Q: A tyrosine on one of the target's strands meets two different loops of the starting nanobody. The target is a DUF1499 domain-containing protein.

Target sequence: MHPGEPSAIAPSTFEFYIGGSVGPSLYVRMVDGRLLYERASAGGYSGVVMEASPTPEEWGRFMETADRLGIREWEPEYVSAHSCCDVTYWHLRIEVDGRQIVVRGASGYPGSAGPEVSREFREFRAAVERLIGGSR

Starting nanobody: QLQLVESGGGLVQPGGSLRLSCEASGFTFDDLYSAWYRQAPGKQRELVAFILERGSKAYADSVKGRFTISRDNAKNTVYLQMNSLRPEDTAIYYCAKIVYGPGGHFRQYWGKGTPVTVSS

Modelled complex:
């Protein structure tokens, strides 16, 4: 986030998906300035869509966190070899300073050389959770 | 309704080759993630290989160097070329996909599987 741009805190687009082949999933998308989100077990959608309306301050904290975590420098794809069972697929689309950032991963994460979830990605996920849960 | 149909399985001798196909039918949108999994009797389903939208691939260590995943977008088909087959490759092979579908939604699909038996 750049100093002196308070009215442009919320991104114009935001879409985040994370799910395993057999594990839980989260899908968050922006529609008309609001966030719609859905959770599911076993990698599917429940059909129950929840809504969050983050305040400008909540968006500001989210965008500041994302910038600190290096989102502008994330590579387009993160993949890692793994030995078994489940692959966590994730997808992020977000507009930052008029530019679309699209990042995908399959058992690979920014800040990690292997299949382990990085601290950066854990913090990013936590920021998304606060964004959708903090709006009450 | 997207349907995934696997084909190309069968009985083959050790050292032989098979090519599995996974064809998507119904409607097809952006094909973000395609994978092959396998499950032997009495064992957990395990990843074999995956391929992402931009072509990044990964393989389980047990098949690396012997199996190749590929995709033909014009045919909405994902392939698994299996060379130098061993008895321990015997399993039901499943195709899985994550697509970006109607209304801008991510959806995950599984095929019904195709059996592969490697035996003398």
């Amino acid at each position: 986030m750049h100093p002196g741009e308070p009215s442009a805190i919320a991104p114009s687009t935001f879409e985040f998906y994370i799910g395993g082949s057999v594990g839980p999933s989260l899908y968050v998308r922006m529609v008309d300035g609001r966030l719609l989100y859905e959770r599911a077990s076993a990698g599917g959608y429940s059909g129950v869509v929840m809504e969050a309306s983050p305040t400008p301050e909540e968006w500001g904290r989210f965008m500041e966190t994302a910038d600190r975590l290096g989102i502008r420098e994330w590579e387009p794809e993160y993949v890692s070899a793994h030995s078994c069972c489940d692959v966590t697929y994730w997808h992020l689309r977000i507009e930052v300073d008029g530019r679309q950032i699209v990042v995908r991963g399959a058992s690979g994460y920014p800040g990690s050389a292997g299949p382990e979830v990085s601290r950066e990605f854990r913090e990013f996920r936590a920021a998304v959770e606060r964004l959708i849960g903090g709006s009450r | 309704q997207l349907q995934l149909v696997e084909s190309g399985g069968g009985l083959v001798q050790p050292g032989g080759s098979l090519r599995l196909s996974c064809e998507a039918s119904g409607f097809t949108f952006d094909d973000l993630y395609s994978a092959w999994y396998r499950q032997a009797p009495g064992k957990q389903r395990e990843l074999v290989a995956f391929i992402l939208e931009r072509g990044s691939k990964a393989y389980a260590d047990s098949v690396k160097g012997r199996f190749t995943i590929s995709r033909d977008n014009a045919k909405n088909t994902v392939y698994l070329q299996m060379n130098s087959l061993r008895p321990e490759d015997t399993a039901i092979y499943y195709c899985a996909k994550i697509v970006y579908g109607p209304g801008g939604h991510f959806r995950q699909y599984w095929g019904k599987g195709t059996p592969v038996t490697v035996s003398s």

What surrounds that tyrosine?

A: Every structure and binding outcome here is computed, not measured. The tyrosine is target Tyr89, touched by binder Tyr33 in CDR1 and Ile98 in CDR3. The other binding loop, CDR2, covers target Glu77, Val79 and Ala106, while binder Phe106 lies against target Glu15, Tyr17, Tyr27 and His91. Numbering is sequential along each chain, without an antibody scheme. Each variant is compared with the reference, the best design so far.

Q: How's binding affected by p.Glu53Ser and p.Tyr100Arg?

A: Positively, in the prediction, and both enter the reference. In CDR3, Arg100 replaces a hydrogen bond to target Glu15 with a salt bridge, despite target Arg93 nearby. In CDR2, Ser53 hydrogen-bonds to target Glu77 and Arg104, and binder Asp30 takes over the salt bridge to that arginine. Better charge pairing may explain the gain, but neither substitution is isolated.

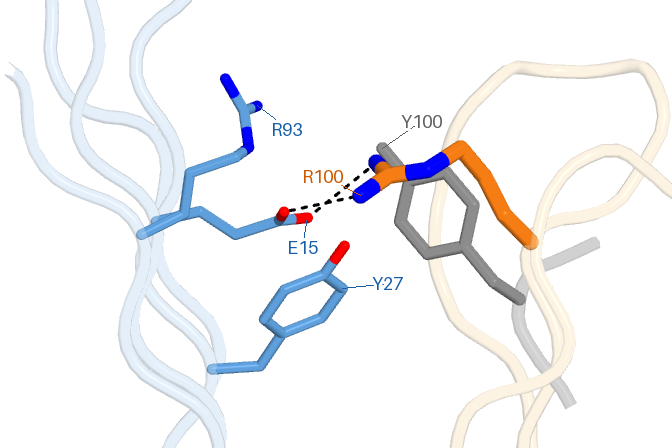
The p.Tyr100Arg substitution, with the old side chain gray, the new one orange, and target Glu15, Tyr27 and Arg93 blue. Here and below, any dashes link polar atoms that lie close in one sampled model; some don't hold up in repeat predictions, and the text doesn't count them.

Q: Is the variant with p.Leu52Phe and p.Phe106Tyr going to bind the target worse?

A: Yes, far worse, as modelled, so the reference stays. Phe52 keeps leucine's contacts and adds target Arg104. Tyr106 hydrogen-bonds to target His91 but gives up phenylalanine's packing against target Glu15 and Tyr27. The whole binder shifts, suggesting that the added bulk or hydroxyl fits poorly.

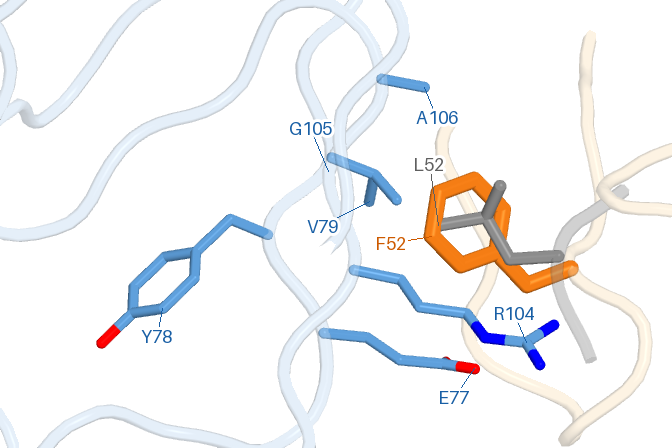
The p.Leu52Phe substitution beside target Glu77, Val79, Arg104 and Ala106.

Q: Do p.Tyr33Pro, p.Ile98Val, p.Arg100Lys and p.His105Arg render the binder less effective?

A: Yes, far less effective by prediction, with no reliable placement on the target. In the reference, binder Tyr33 and Ile98 both touch target Tyr89. Proline could distort CDR1 and valine shortens the reach of CDR3, but there are no new contacts to confirm either idea.

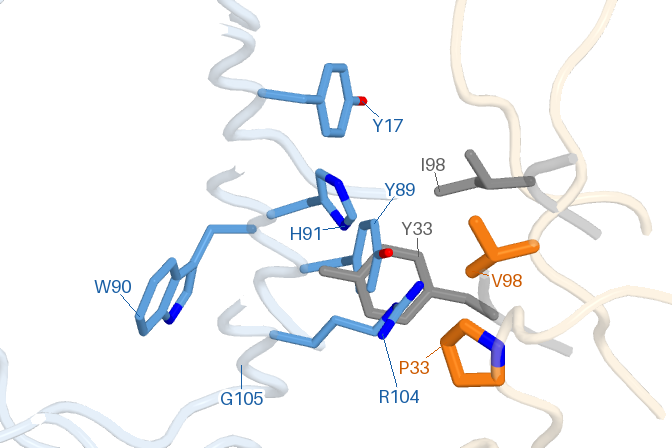
The p.Tyr33Pro and p.Ile98Val substitutions near target Tyr17, Tyr89 and His91.

Q: Any binding penalty from p.Tyr33Leu and p.Gln108Glu?

A: Yes, a predicted penalty. Leu33 still touches target Tyr89 and adds target Val87. In CDR3, Glu108 loses glutamine's hydrogen bonds to the target backbone at Ser21 and Gly23, plausibly because a carboxylate cannot donate them. Binder Asp30 and Leu32 also lose hold of target Arg104.

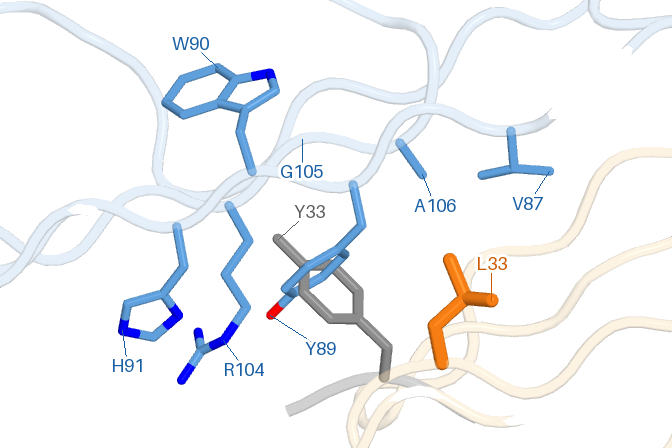
The p.Tyr33Leu substitution beside target Val87 and Tyr89.

Q: How's binding affected by p.Ile98Trp and p.Arg100Lys?

A: Very negatively, as computed. Lys100 preserves the salt bridge to target Glu15. Isoleucine touches target Tyr17 and Tyr89, whereas Trp98 keeps only the former. The large ring may fit badly there, though lysine could share the blame.

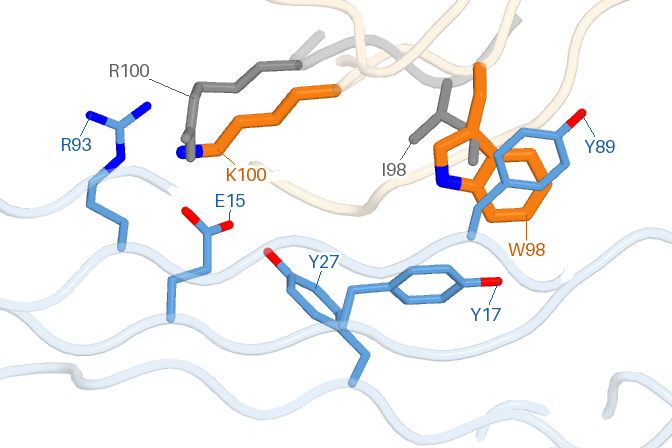
The p.Arg100Lys and p.Ile98Trp substitutions with target Glu15, Tyr17 and Tyr89.

Q: Will the variant with p.Ser53Tyr and p.Ile98Trp bind worse?

A: Yes, it is predicted to bind far worse. Tyr53 only grazes target Glu77, losing serine's hydrogen bonds to it and to target Arg104. Trp98 now keeps both target tyrosines and adds target Gly20, so lost tyrosine contact cannot explain both tryptophan variants. Crowding remains possible.

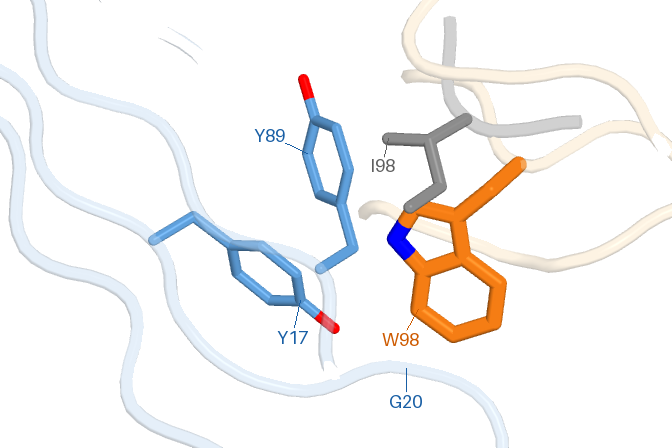
The p.Ile98Trp substitution among target Tyr17, Gly20 and Tyr89.

Q: Do p.Ala35Trp, p.Ser53Asp, p.Lys57Val and p.Gln108Leu make the binder less effective?

A: Yes, much less effective in the model. Trp35 reaches target Ser21, while Val57 makes no lasting contact. Asp53 forms a salt bridge with target Arg104, but binder Asp30 loses its own. Leu108 cannot make glutamine's hydrogen bonds to the target backbone. The new contacts apparently fail to repay the losses.

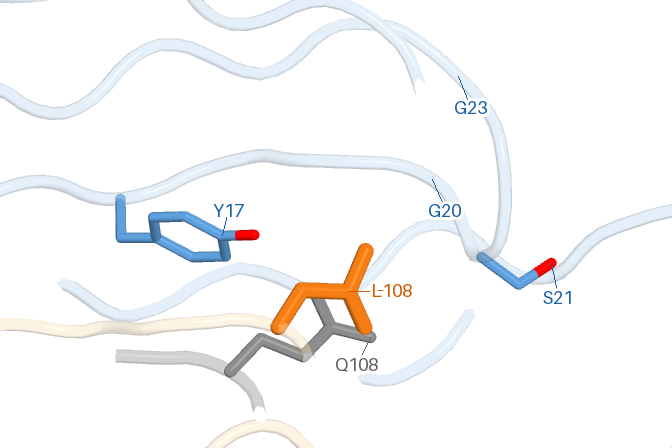
The p.Gln108Leu substitution near target Tyr17, Gly20, Ser21 and Gly23.

Q: Any penalty from p.Phe50Leu and p.Arg54Asn?

A: Yes, binding is expected to weaken. Both sit in CDR2. Leu50 keeps target Val87 and Ala106 but loses target Val79, suggesting that the ring spans this hydrophobic patch better. Asn54 hydrogen-bonds to target Glu77 without arginine's packing there and on target Pro76.

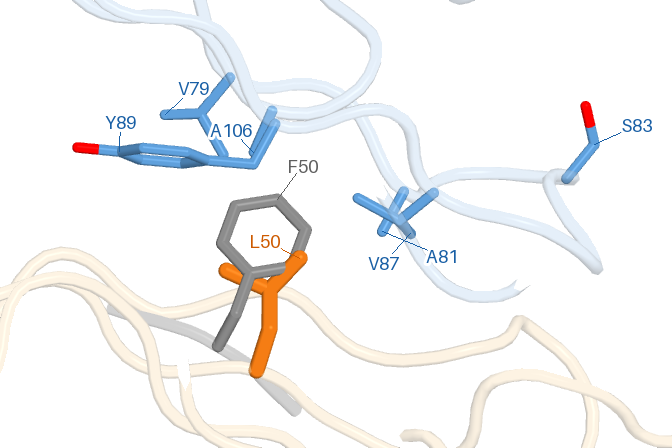
The p.Phe50Leu substitution with target Val79, Val87 and Ala106.

Q: How does binding respond to p.Ser56Ile and p.Gln108Thr?

A: Very negatively, by prediction, and no dependable complex emerges. In CDR2, Ser56 hydrogen-bonds to target Glu77, which an isoleucine side chain cannot do. Thr108 may be too short to reach the target backbone as glutamine does. Both are inferences from the old contacts.

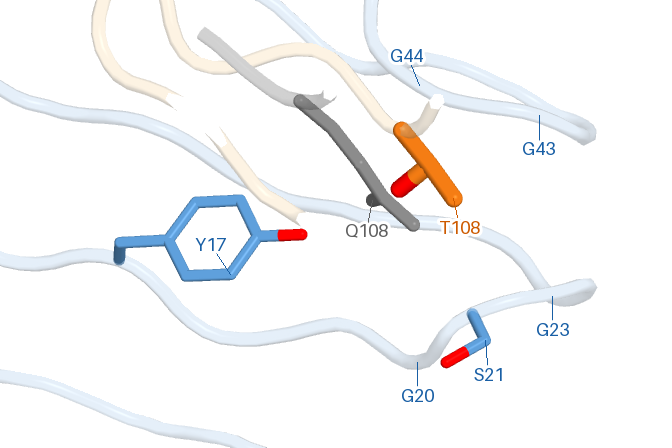
The p.Gln108Thr substitution near target Ser21 and Gly23.

Q: Is the variant with p.Ala35Ile and p.Arg100His going to bind worse?

A: Yes, far worse as computed, with its position uncertain. Histidine is shorter than arginine and mostly neutral, so it probably forfeits the salt bridge to target Glu15. Binder Ala35 has no steady target contact, but enlarging it could disturb the nanobody's own packing.

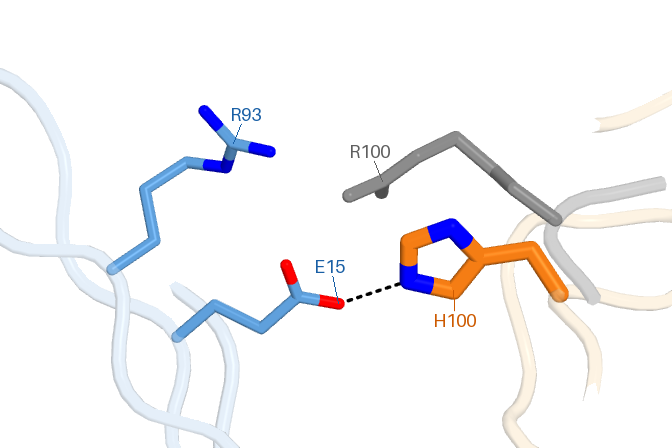
The p.Arg100His substitution beside target Glu15 and Arg93.

Q: Do p.Leu32Asp, p.Tyr33Leu, p.Ser56Tyr and p.Phe106Gln render the binder less effective?

A: Yes, far less effective in the prediction, which finds no convincing arrangement. In the reference, binder Leu32 rests on target His91 and Arg104, and binder Phe106 lies among the target's aromatic rings. Polar replacements probably sacrifice that packing, and Tyr56 may crowd target Glu77.

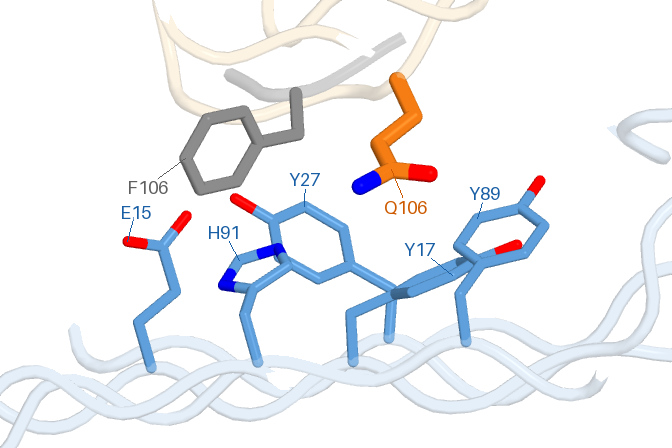
The p.Phe106Gln substitution among target Tyr17, Tyr27, Tyr89 and His91.

Q: Any binding cost to p.Asp30Tyr, p.Leu32Ser, p.Phe50Val and p.Arg100Asn?

A: Yes, a modelled cost. Tyr30 and Asn100 lose the salt bridges to target Arg104 and Glu15, and Val50 merely brushes the patch phenylalanine covers. A new hydrogen bond from Ser32 to target Tyr89 seems insufficient compensation.

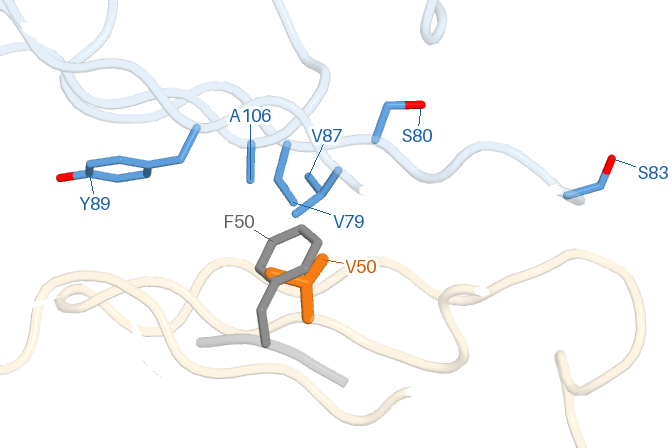
The p.Phe50Val substitution with target Val79, Ser80, Val87 and Ala106.

Q: How's binding affected by p.Leu32Ile, p.Tyr33Phe, p.Arg100Leu and p.Phe106Tyr?

A: Very negatively, as predicted, with no trustworthy complex to inspect. Most of these substitutions look conservative, but Leu100 removes the charge that pairs with target Glu15, and Tyr106 again adds a hydroxyl among the target's rings. Their separate effects are unknown.

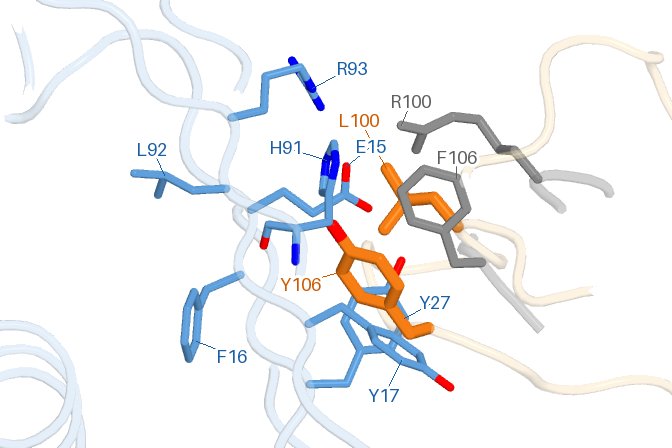
The p.Phe106Tyr and p.Arg100Leu substitutions, overlaid on the earlier design's pose, near target Glu15, Tyr17, Tyr27 and His91.

Q: Will the variant with p.Tyr33Gln and p.Arg54Met bind worse?

A: Yes, far worse in the model, and it has no settled placement. Glutamine may cover target Tyr89 less well than tyrosine does. Whether Met54 could keep arginine's contacts with target Pro76 and Glu77 is unclear.

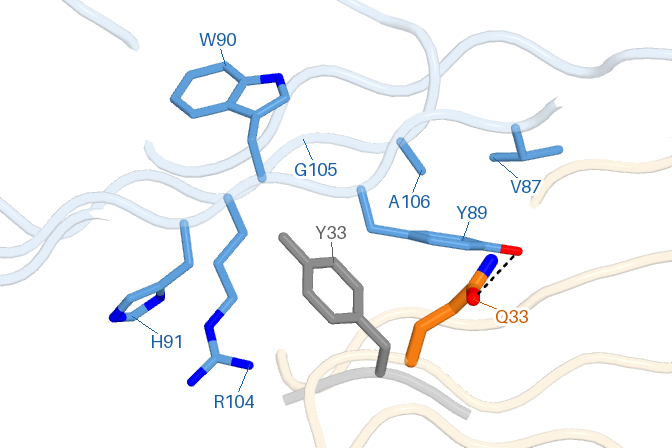
The p.Tyr33Gln substitution near target Val87, Tyr89 and His91.

Q: Do p.Leu32Phe and p.His105Arg make the binder less effective?

A: No, more effective by prediction, and both join the reference. Phe32 keeps leucine's contacts with target His91 and Arg104 and extends to target Tyr17, Tyr89 and Trp90. In CDR3, Arg105 loses histidine's hydrogen bond to target Arg29 and brings a like charge near it, but gains a salt bridge to target Glu38 and a hydrogen bond to target Tyr45. Broader packing, the new charge pair or both could be responsible.

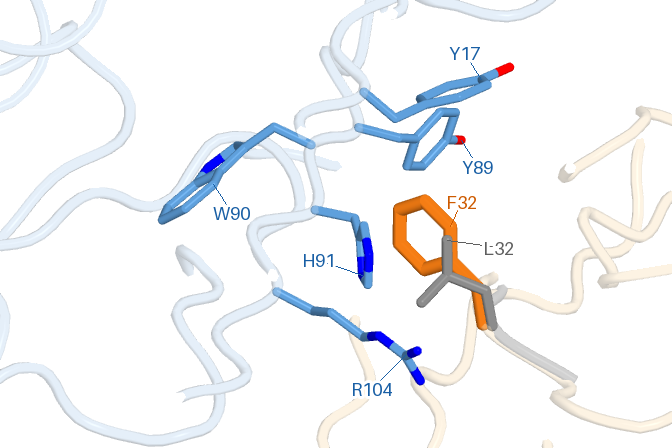
The p.Leu32Phe substitution with target Tyr17, Tyr89, Trp90, His91 and Arg104.

Q: Any penalty from p.Asp30Glu, p.Tyr33Leu, p.Arg54Gly and p.Gly101Asp?

A: None; it's a predicted bonus, and all are carried forward. Leu33 maintains contact with target Tyr89, and Gly54 keeps the backbone hydrogen bond to target Glu77 while shedding arginine's packing. Glu30 loses the salt bridge to target Arg104, and position 101 still has no steady partner. Binder Gly104 gains a backbone hydrogen bond to target Tyr27, while binder Phe32 covers less surface. These contacts don't clearly explain the gain.

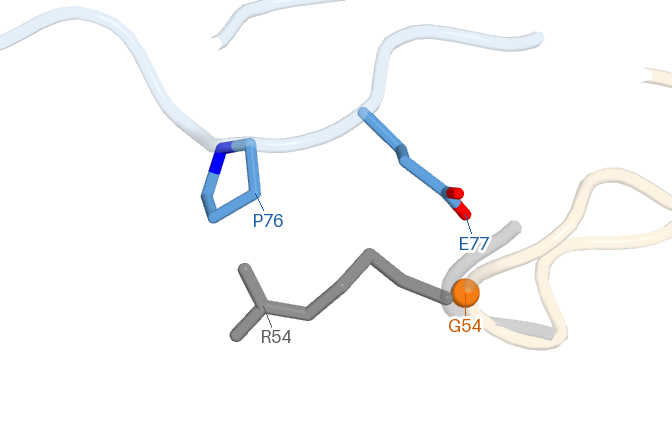
The p.Arg54Gly substitution beside target Pro76 and Glu77.

Q: How's binding affected by p.Phe32Leu and p.Gly54Arg?

A: Negatively, as computed, so neither reversion is kept. Leu32 touches target Tyr89 but loses target His91. Arg54 regains packing on target Glu77 but sits near the positive target Arg104, which loses its hydrogen bond with binder Ser53. Reduced coverage, repulsion or both may be the cause.

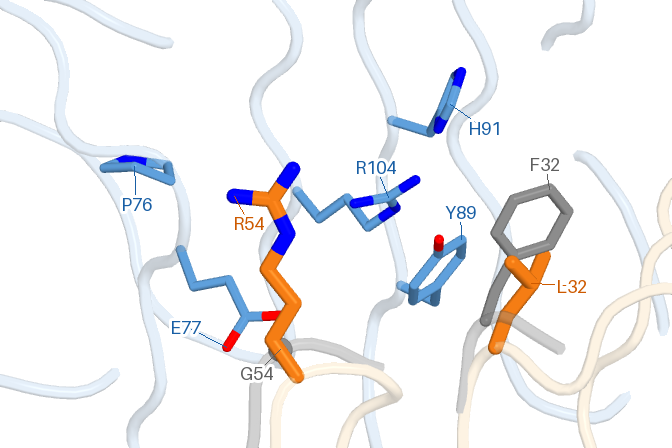
The p.Gly54Arg and p.Phe32Leu substitutions with target Glu77, Tyr89, His91 and Arg104.

Q: Which design comes out best overall?

A: The one carrying p.Asp30Glu, p.Leu32Phe, p.Tyr33Leu, p.Glu53Ser, p.Arg54Gly, p.Tyr100Arg, p.Gly101Asp and p.His105Arg. It is predicted to bind far better than the start, with a confidently modelled interface.

Its sequence: QLQLVESGGGLVQPGGSLRLSCEASGFTFEDFLSAWYRQAPGKQRELVAFILSGGSKAYADSVKGRFTISRDNAKNTVYLQMNSLRPEDTAIYYCAKIVRDPGGRFRQYWGKGTPVTVSS

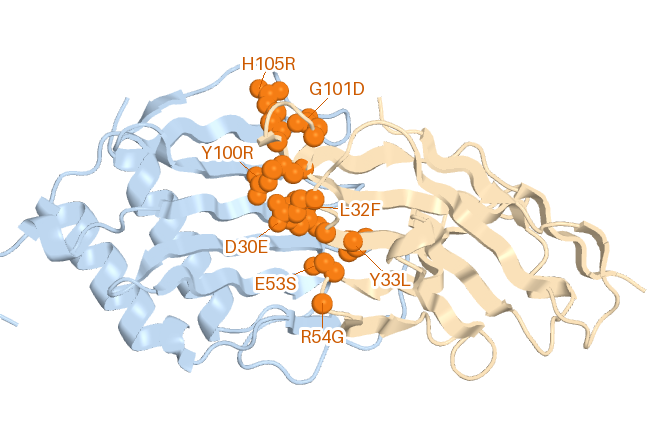
The whole final complex, with the target pale blue, the binder pale orange and side chains that differ from the start as orange spheres.

Q: What does this target want from a binder?

A: The predictions favor hydrophobic cover across its strands. Binder Phe32, Leu33, Ile98 and Phe106 gather around target Tyr89, with both phenylalanines also on target His91. Binder Phe50 and Leu52 cover target Val79 and Ala106.

Around that core, they favor small CDR2 residues, with binder Ser53 hydrogen-bonding to target Arg104, and binder Gly54 and Ser56 to target Glu77. In CDR3 they favor long, positive side chains: binder Arg100 for target Glu15, and binder Arg105 for target Glu38.

They disfavor variants with bulk at binder positions 35, 53, 56 or 98, a smaller side chain at 50, polar replacements at 32 or 106, proline or glutamine at 33, or the loss of binder Arg100 or Gln108. Every variant combines substitutions, so each single-position preference remains an inference.